# Changing a minibinder against a GCN5-related N-acetyltransferase

The target was a GCN5-related N-acetyltransferase from Arcanobacterium.

Target sequence: MSQDIRFYLRPAARVDAVALHGLRTALFAEITPDDVRDTAADLDELIAILTDPGSTSIWVADVDDELAGYARADALGAGHERMIALNEIGVRADLRRHGLGTKLMYAAIGDMPAYAQGTRTDAETAGKEAEREFFVAHGFTLTEQAGRYIR

Starting binder: MTEKKRLIIVDALFRAENASRASREEVEEARELLREAIRIFSEEGVPFDPDLFRRLTSRLDRREAELDR

Here is the predicted structure of the unmutated complex.
Amino acid sequence: MSQDIRFYLRPAARVDAVALHGLRTALFAEITPDDVRDTAADLDELIAILTDPGSTSIWVADVDDELAGYARADALGAGHERMIALNEIGVRADLRRHGLGTKLMYAAIGDMPAYAQGTRTDAETAGKEAEREFFVAHGFTLTEQAGRYIR
Amino acid sequence: MTEKKRLIIVDALFRAENASRASREEVEEARELLREAIRIFSEEGVPFDPDLFRRLTSRLDRREAELDR
């Protein structure tokens, strides 16, 4: 048996709401530890999205029946005027460097032209640099707006 | 539609999605950008998801309530 981590990508479902909320909260706390968030309101909003997503797409990476990562994208407009915004993407810290982020990005936005928002923080951290390297490696260019990427 | 208009729309989306750290001024700016985005979609005859825009407005409302506490 390979030592590689087995994971499966799938659309998020309503049954994922609590687990996904926990994952998102942990990732936000890692990136912006000083932020105070209304976690109950965040969960209610996530449940609403998972119940009636409209143009929002959420994909999860499943490892051993636990969520390892996720990506959230929004489609705006239609046809040749369609725009894709990659709003959130994150992978559990202990499962990084296994290609999950790349696969989640592809699931959420494919090869399409897209916009992305990196973490908005004043800190110059190793996490911030890793985020930039990830987006640049996937064809994004940092714009003049801090933390805003375009592909 | 023009790239300038596209950037206005996307900026509105990202500011509203990241409102949890916004100042009162930044909330007001995001609301103005959302209104402009709706106007652009209407002018261009491009469909949009009204539920998405309602969710974005709700995020701004929530942040404003936090700032008022």

All structures and binding effects described here were computed, and none was measured experimentally.

## Step 1: arginine 6 to valine

In the binder's first helix, Arg6 formed a salt bridge with target Glu81, hydrogen-bonded to the His80 backbone and lay against Met83. Valine was predicted to impair binding severely, so the starting design remained the template, the best so far. No reliable pose emerged, perhaps because valine lacked both reach and charge.

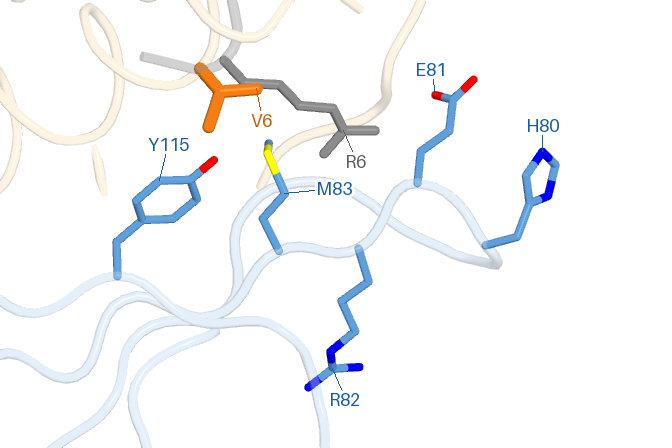
Arginine 6 to valine near Glu81 and Met83, with the old side chain gray, the new orange and target residues blue. Throughout, dashed lines are the polar contacts of just the one model drawn; the description keeps to bonds found in a majority of the models.

## Step 2: valine 10 to proline, arginine 59 to lysine

Val10 rested on target Tyr115, while Arg59, in the third helix, paired with target Glu45. The changes left predicted binding about the same and were not kept. Proline added target Leu76 and lysine preserved the salt bridge; proline's usual cost within a helix was not evident.

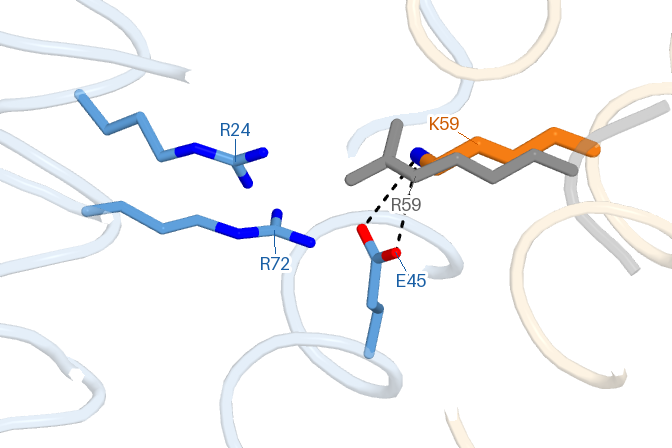
Arginine 59 to lysine near target Arg24, Glu45 and Arg72.

## Step 3: phenylalanine 14 to asparagine, arginine 59 to tyrosine

Phe14 lay across the target's sheet at Ala85, Asn87, Tyr115, Ala116, Gln117 and Arg148; Arg59 engaged Glu45. This pair was computed to be strongly unfavorable. The binder could not be placed confidently, and losing the ring, the charge or both could have been responsible.

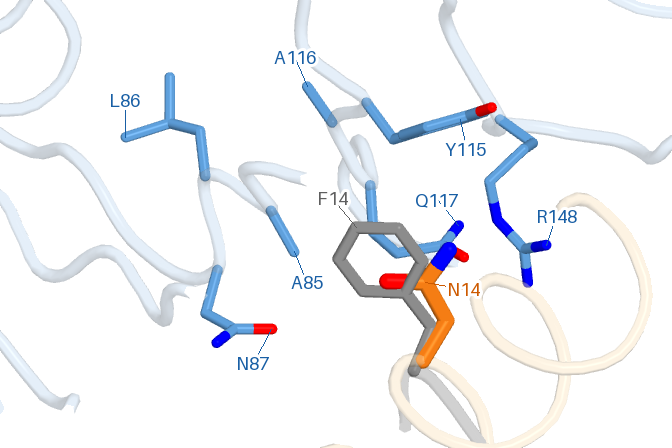
Phenylalanine 14 to asparagine, overlaid on the template's pose near target Ala85, Tyr115 and Gln117.

## Step 4: arginine 6 to lysine, phenylalanine 41 to leucine

Arg6 engaged target Glu81, and second-helix Phe41 covered target Leu76, Gly77 and Met83. Predicted binding hardly moved, and the template stood. Lysine retained only the Met83 contact, and leucine merely grazed that residue. Binder Phe53 reached Leu76, possibly compensating.

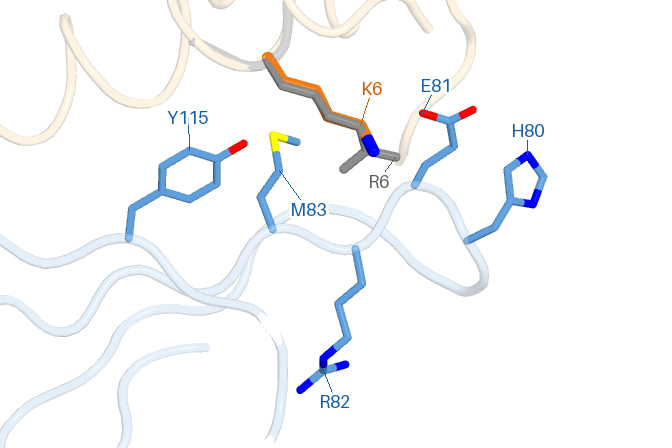
Arginine 6 to lysine near target Glu81 and Met83.

## Step 5: asparagine 18 to aspartate

Asn18, in the first helix, only brushed target Gln117. Aspartate was predicted to improve binding and entered the template. It formed a salt bridge with Arg120 on a target loop, which likely explained the gain from a side chain of nearly identical size.

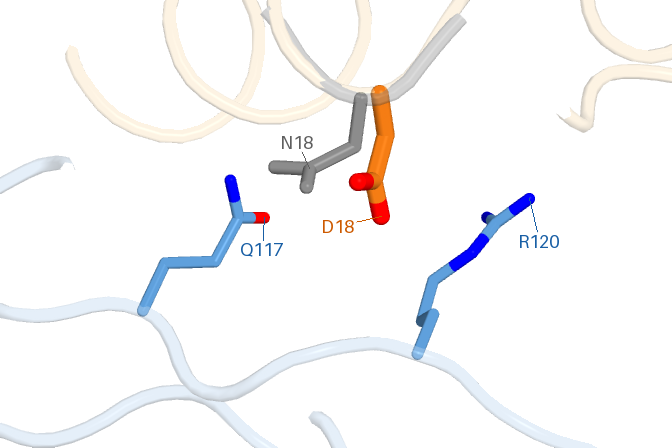
Asparagine 18 to aspartate near target Gln117 and Arg120.

## Step 6: arginine 59 to lysine

Arg59 paired with target Glu45 but also lay near the target's like-charged Arg24 and Arg72. Lysine alone was computed to be neutral and was not adopted. It kept the salt bridge, suggesting that either positive side chain served.

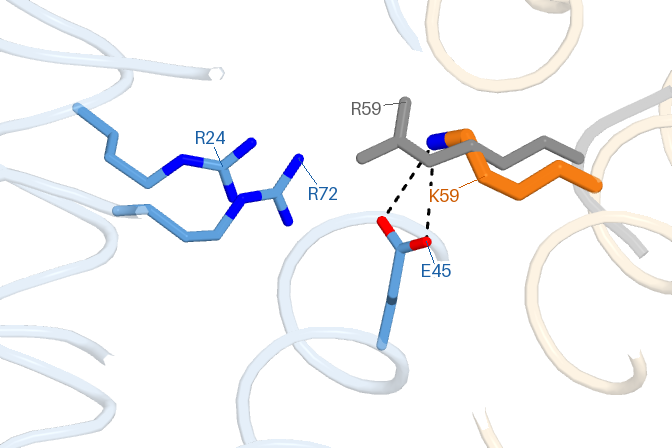
Arginine 59 to lysine beside target Glu45, Arg24 and Arg72.

## Step 7: arginine 6 to glutamate

Arg6 still contacted target Glu81 and Met83. Reversing its charge was predicted to impair binding greatly. Glutamate kept Met83 and hydrogen-bonded to target Tyr115, while binder Glu3 lost its bond there. Since lysine had been tolerated without the salt bridge, positive charge near Glu81 probably mattered more than that particular pairing.

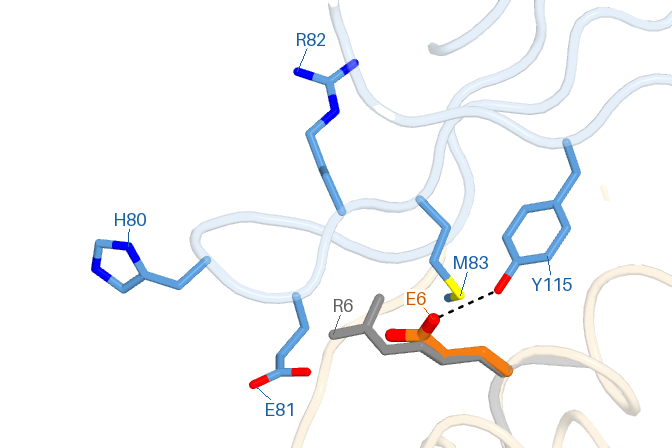
Arginine 6 to glutamate near target Glu81, Met83 and Tyr115.

## Step 8: leucine 13 to tyrosine

Leu13, midway along the first helix, touched target Leu76. Tyrosine was computed to be highly favorable and was carried forward. It packed against Asp74, Leu76 and Ala85 and hydrogen-bonded to Asp74 and Asn87. A ring tipped with a hydroxyl apparently suited this mixed greasy and polar patch of the target's sheet.

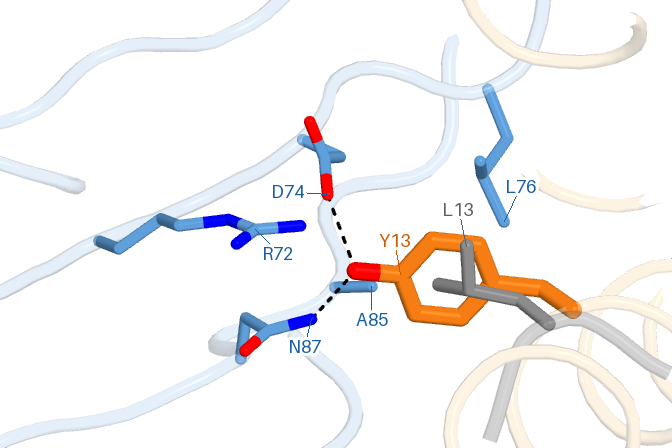
Leucine 13 to tyrosine near target Asp74, Leu76, Ala85 and Asn87.

## Step 9: arginine 6 to aspartate, isoleucine 9 to leucine

Arg6 paired with target Glu81, and Ile9 sat against target Leu76 and Met83. A large loss of binding was predicted. Aspartate gave up the salt bridge, leucine lost Met83, and binder Met1 released Glu81. The acid was the likelier cause, given step 7, although leucine may have contributed.

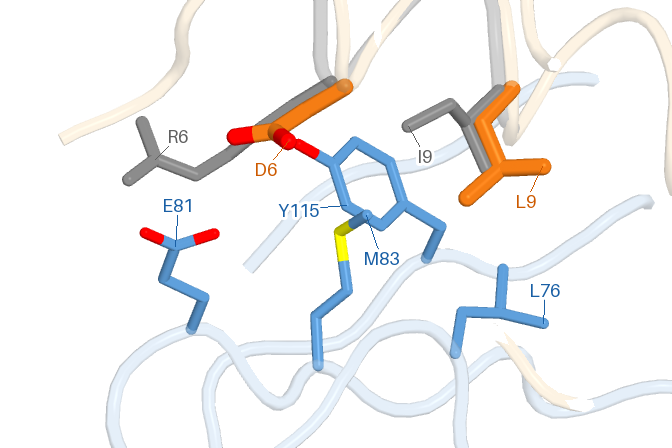
Arginine 6 to aspartate and isoleucine 9 to leucine near target Leu76, Glu81 and Met83.

## Step 10: methionine 1 to leucine

The terminal Met1 leaned on target Glu81 and hydrogen-bonded to it through its own backbone. Leucine made no appreciable difference to predicted binding, so methionine stayed. Both contacts survived, as expected if neither depended on methionine specifically.

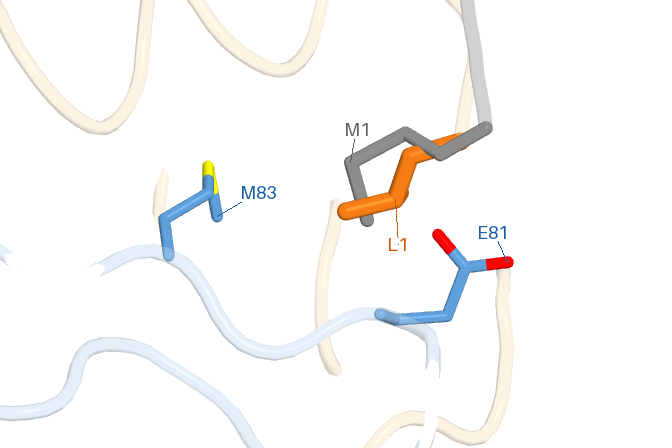
Methionine 1 to leucine near target Glu81 and Met83.

## Step 11: phenylalanine 14 to methionine, arginine 59 to leucine

Phe14 spanned the target's sheet from Ala85 to Arg148, and Arg59 paired with Glu45. Together the changes were computed to be very unfavorable. Methionine kept most of the ring's neighbors but lost Ala85, while leucine could form no salt bridge. As in step 3, the two effects could not be separated.

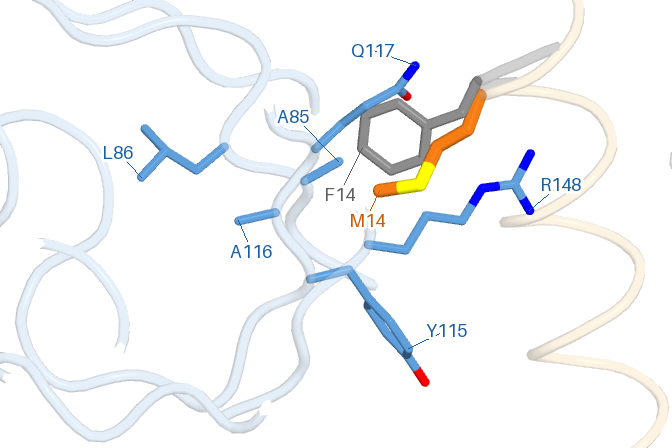
Phenylalanine 14 to methionine near target Ala85, Tyr115, Gln117 and Arg148.

## Step 12: phenylalanine 41 to aspartate, arginine 62 to leucine

Phe41 covered target Leu76, Gly77 and Met83, and third-helix Arg62 touched target Ala41. The pair was predicted to impair binding sharply. Neither replacement held a lasting target contact. Aspartate plausibly suited the hydrophobic patch less well than leucine had, but its effect was not isolated.

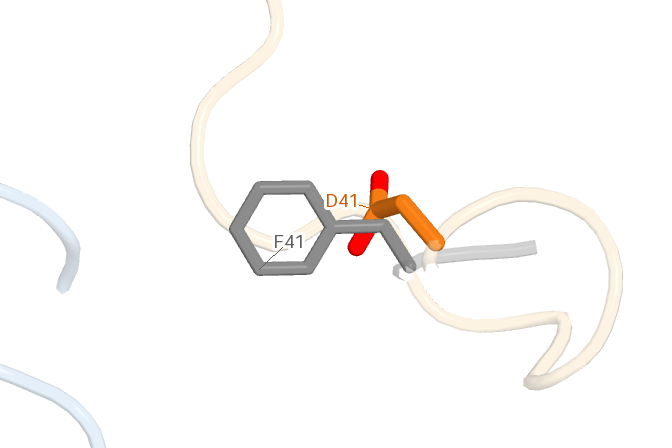
Phenylalanine 41 to aspartate, with the old binder overlaid on the new pose and no target residue near enough to draw.

## Step 13: valine 46 to glutamine

Val46, in the loop after the second helix, nestled against target Gly77 and Glu81. The computed effect was unfavorable. Glutamine hydrogen-bonded to the backbone of target Ala78, but binder Pro47 lost its own backbone bond there and Phe41 left target Met83. The longer side chain may have unsettled a close fit between loops.

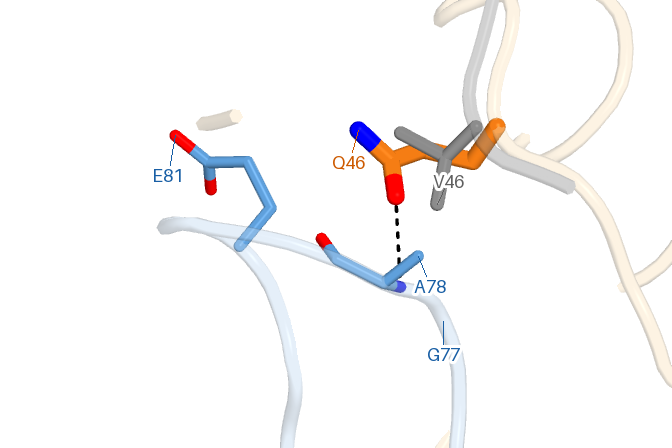
Valine 46 to glutamine near target Gly77, Ala78 and Glu81.

## Step 14: glutamate 17 to arginine, arginine 59 to lysine

Glu17 bonded to target Arg72 and Asn87 but sat near the acidic Glu45 and Asp74; Arg59 paired with Glu45. Binding was predicted to improve, and both changes joined the template. Arg17 hydrogen-bonded to the backbones of target Asn87 and Gln117, and Lys59 kept the salt bridge, though binder Asp18 lost its bridge to target Arg120. Lysine's earlier neutrality pointed to Arg17, perhaps through those backbone bonds and reduced repulsion, but it was never tested alone.

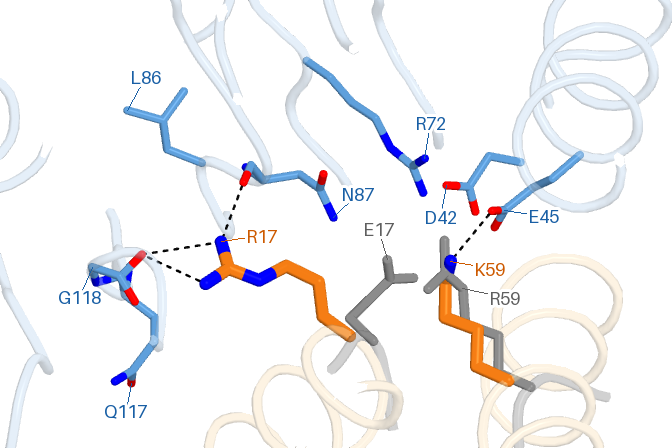
Glutamate 17 to arginine and arginine 59 to lysine near target Glu45, Arg72, Asn87 and Gln117.

## Step 15: serine 20 to leucine, aspartate 49 to phenylalanine

Ser20 skimmed target Arg37, while the loop residue Asp49 hydrogen-bonded to the side chain and backbone of target Ser55. These changes were computed to be unfavorable. Leucine remained peripheral, and phenylalanine spread over Ser55 and Ala75 through Ala78. The extra packing may not have repaid the lost hydrogen bonds.

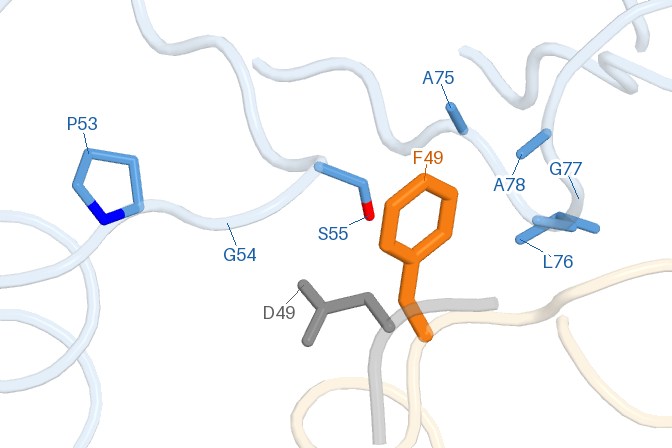
Aspartate 49 to phenylalanine near target Ser55, Leu76 and Ala78.

## Step 16: arginine 21 to leucine, proline 47 to alanine

Arg21 formed a salt bridge with target Asp35 and lay along Arg120; Pro47 rested on target Ala78. The pair was predicted to impair binding. Leucine lost steady contact, alanine kept only the backbone bond to Ala78, and binder Arg17 lost its backbone partners. Any of these losses could have contributed.

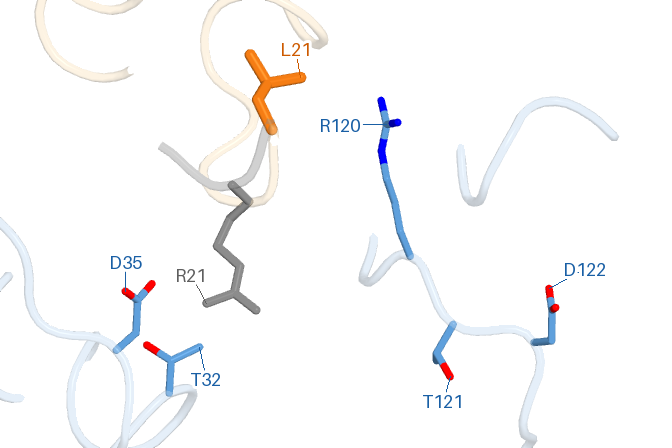
Arginine 21 to leucine near target Asp35 and Arg120.

## Step 17: arginine 21 to histidine

Arg21 again spanned target Asp35 and Arg120. With histidine, predicted binding was essentially unchanged, and arginine was retained. Histidine touched both residues and hydrogen-bonded to Asp35, suggesting that a polar contact could replace the salt bridge.

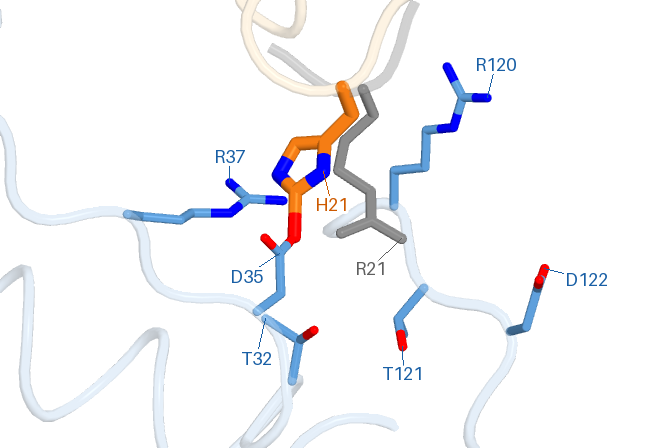
Arginine 21 to histidine near target Asp35 and Arg120.

## The final design and what the predictions favored

The best design came from step 14 and carried Tyr13, Arg17, Asp18 and Lys59. It was predicted to bind far better than the starting binder, with a confidently modelled interface.

Final binder: MTEKKRLIIVDAYFRARDASRASREEVEEARELLREAIRIFSEEGVPFDPDLFRRLTSKLDRREAELDR

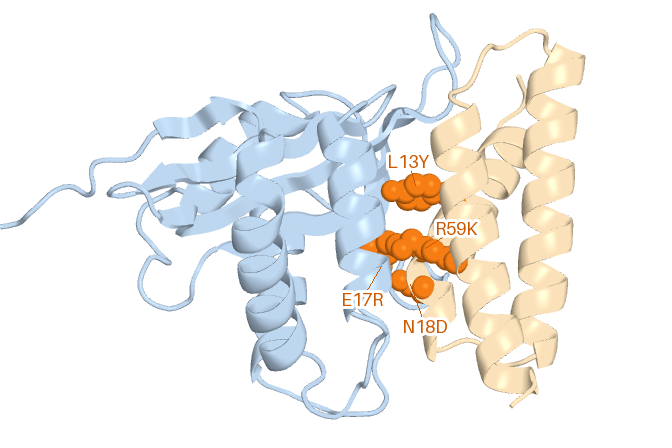
The final complex, with the target pale blue, the binder pale orange and changed side chains as orange spheres.

The predictions favored aromatic residues on the target's sheet: above all binder Tyr13, bonding to target Asp74 and Asn87, and probably Phe14 beside it. They also favored long positive side chains at binder position 6, near target Glu81, and at 59, facing Glu45, although 59 lost its charge only when Phe14 was changed too. Arginine at 17 appeared useful for reaching the target's backbone. Aspartate at 18 helped when introduced, though its salt bridge did not persist.

Around that core, the models preferred a hydrophobic residue at binder position 41, compact valine at 46, and polar partners at 21 and 49 for target Asp35 and Ser55. The clearest things to avoid were valine or an acid at 6 and glutamine at 46. Paired changes also cautioned against charge at 41 and against trading hydrogen bonds for hydrophobic bulk.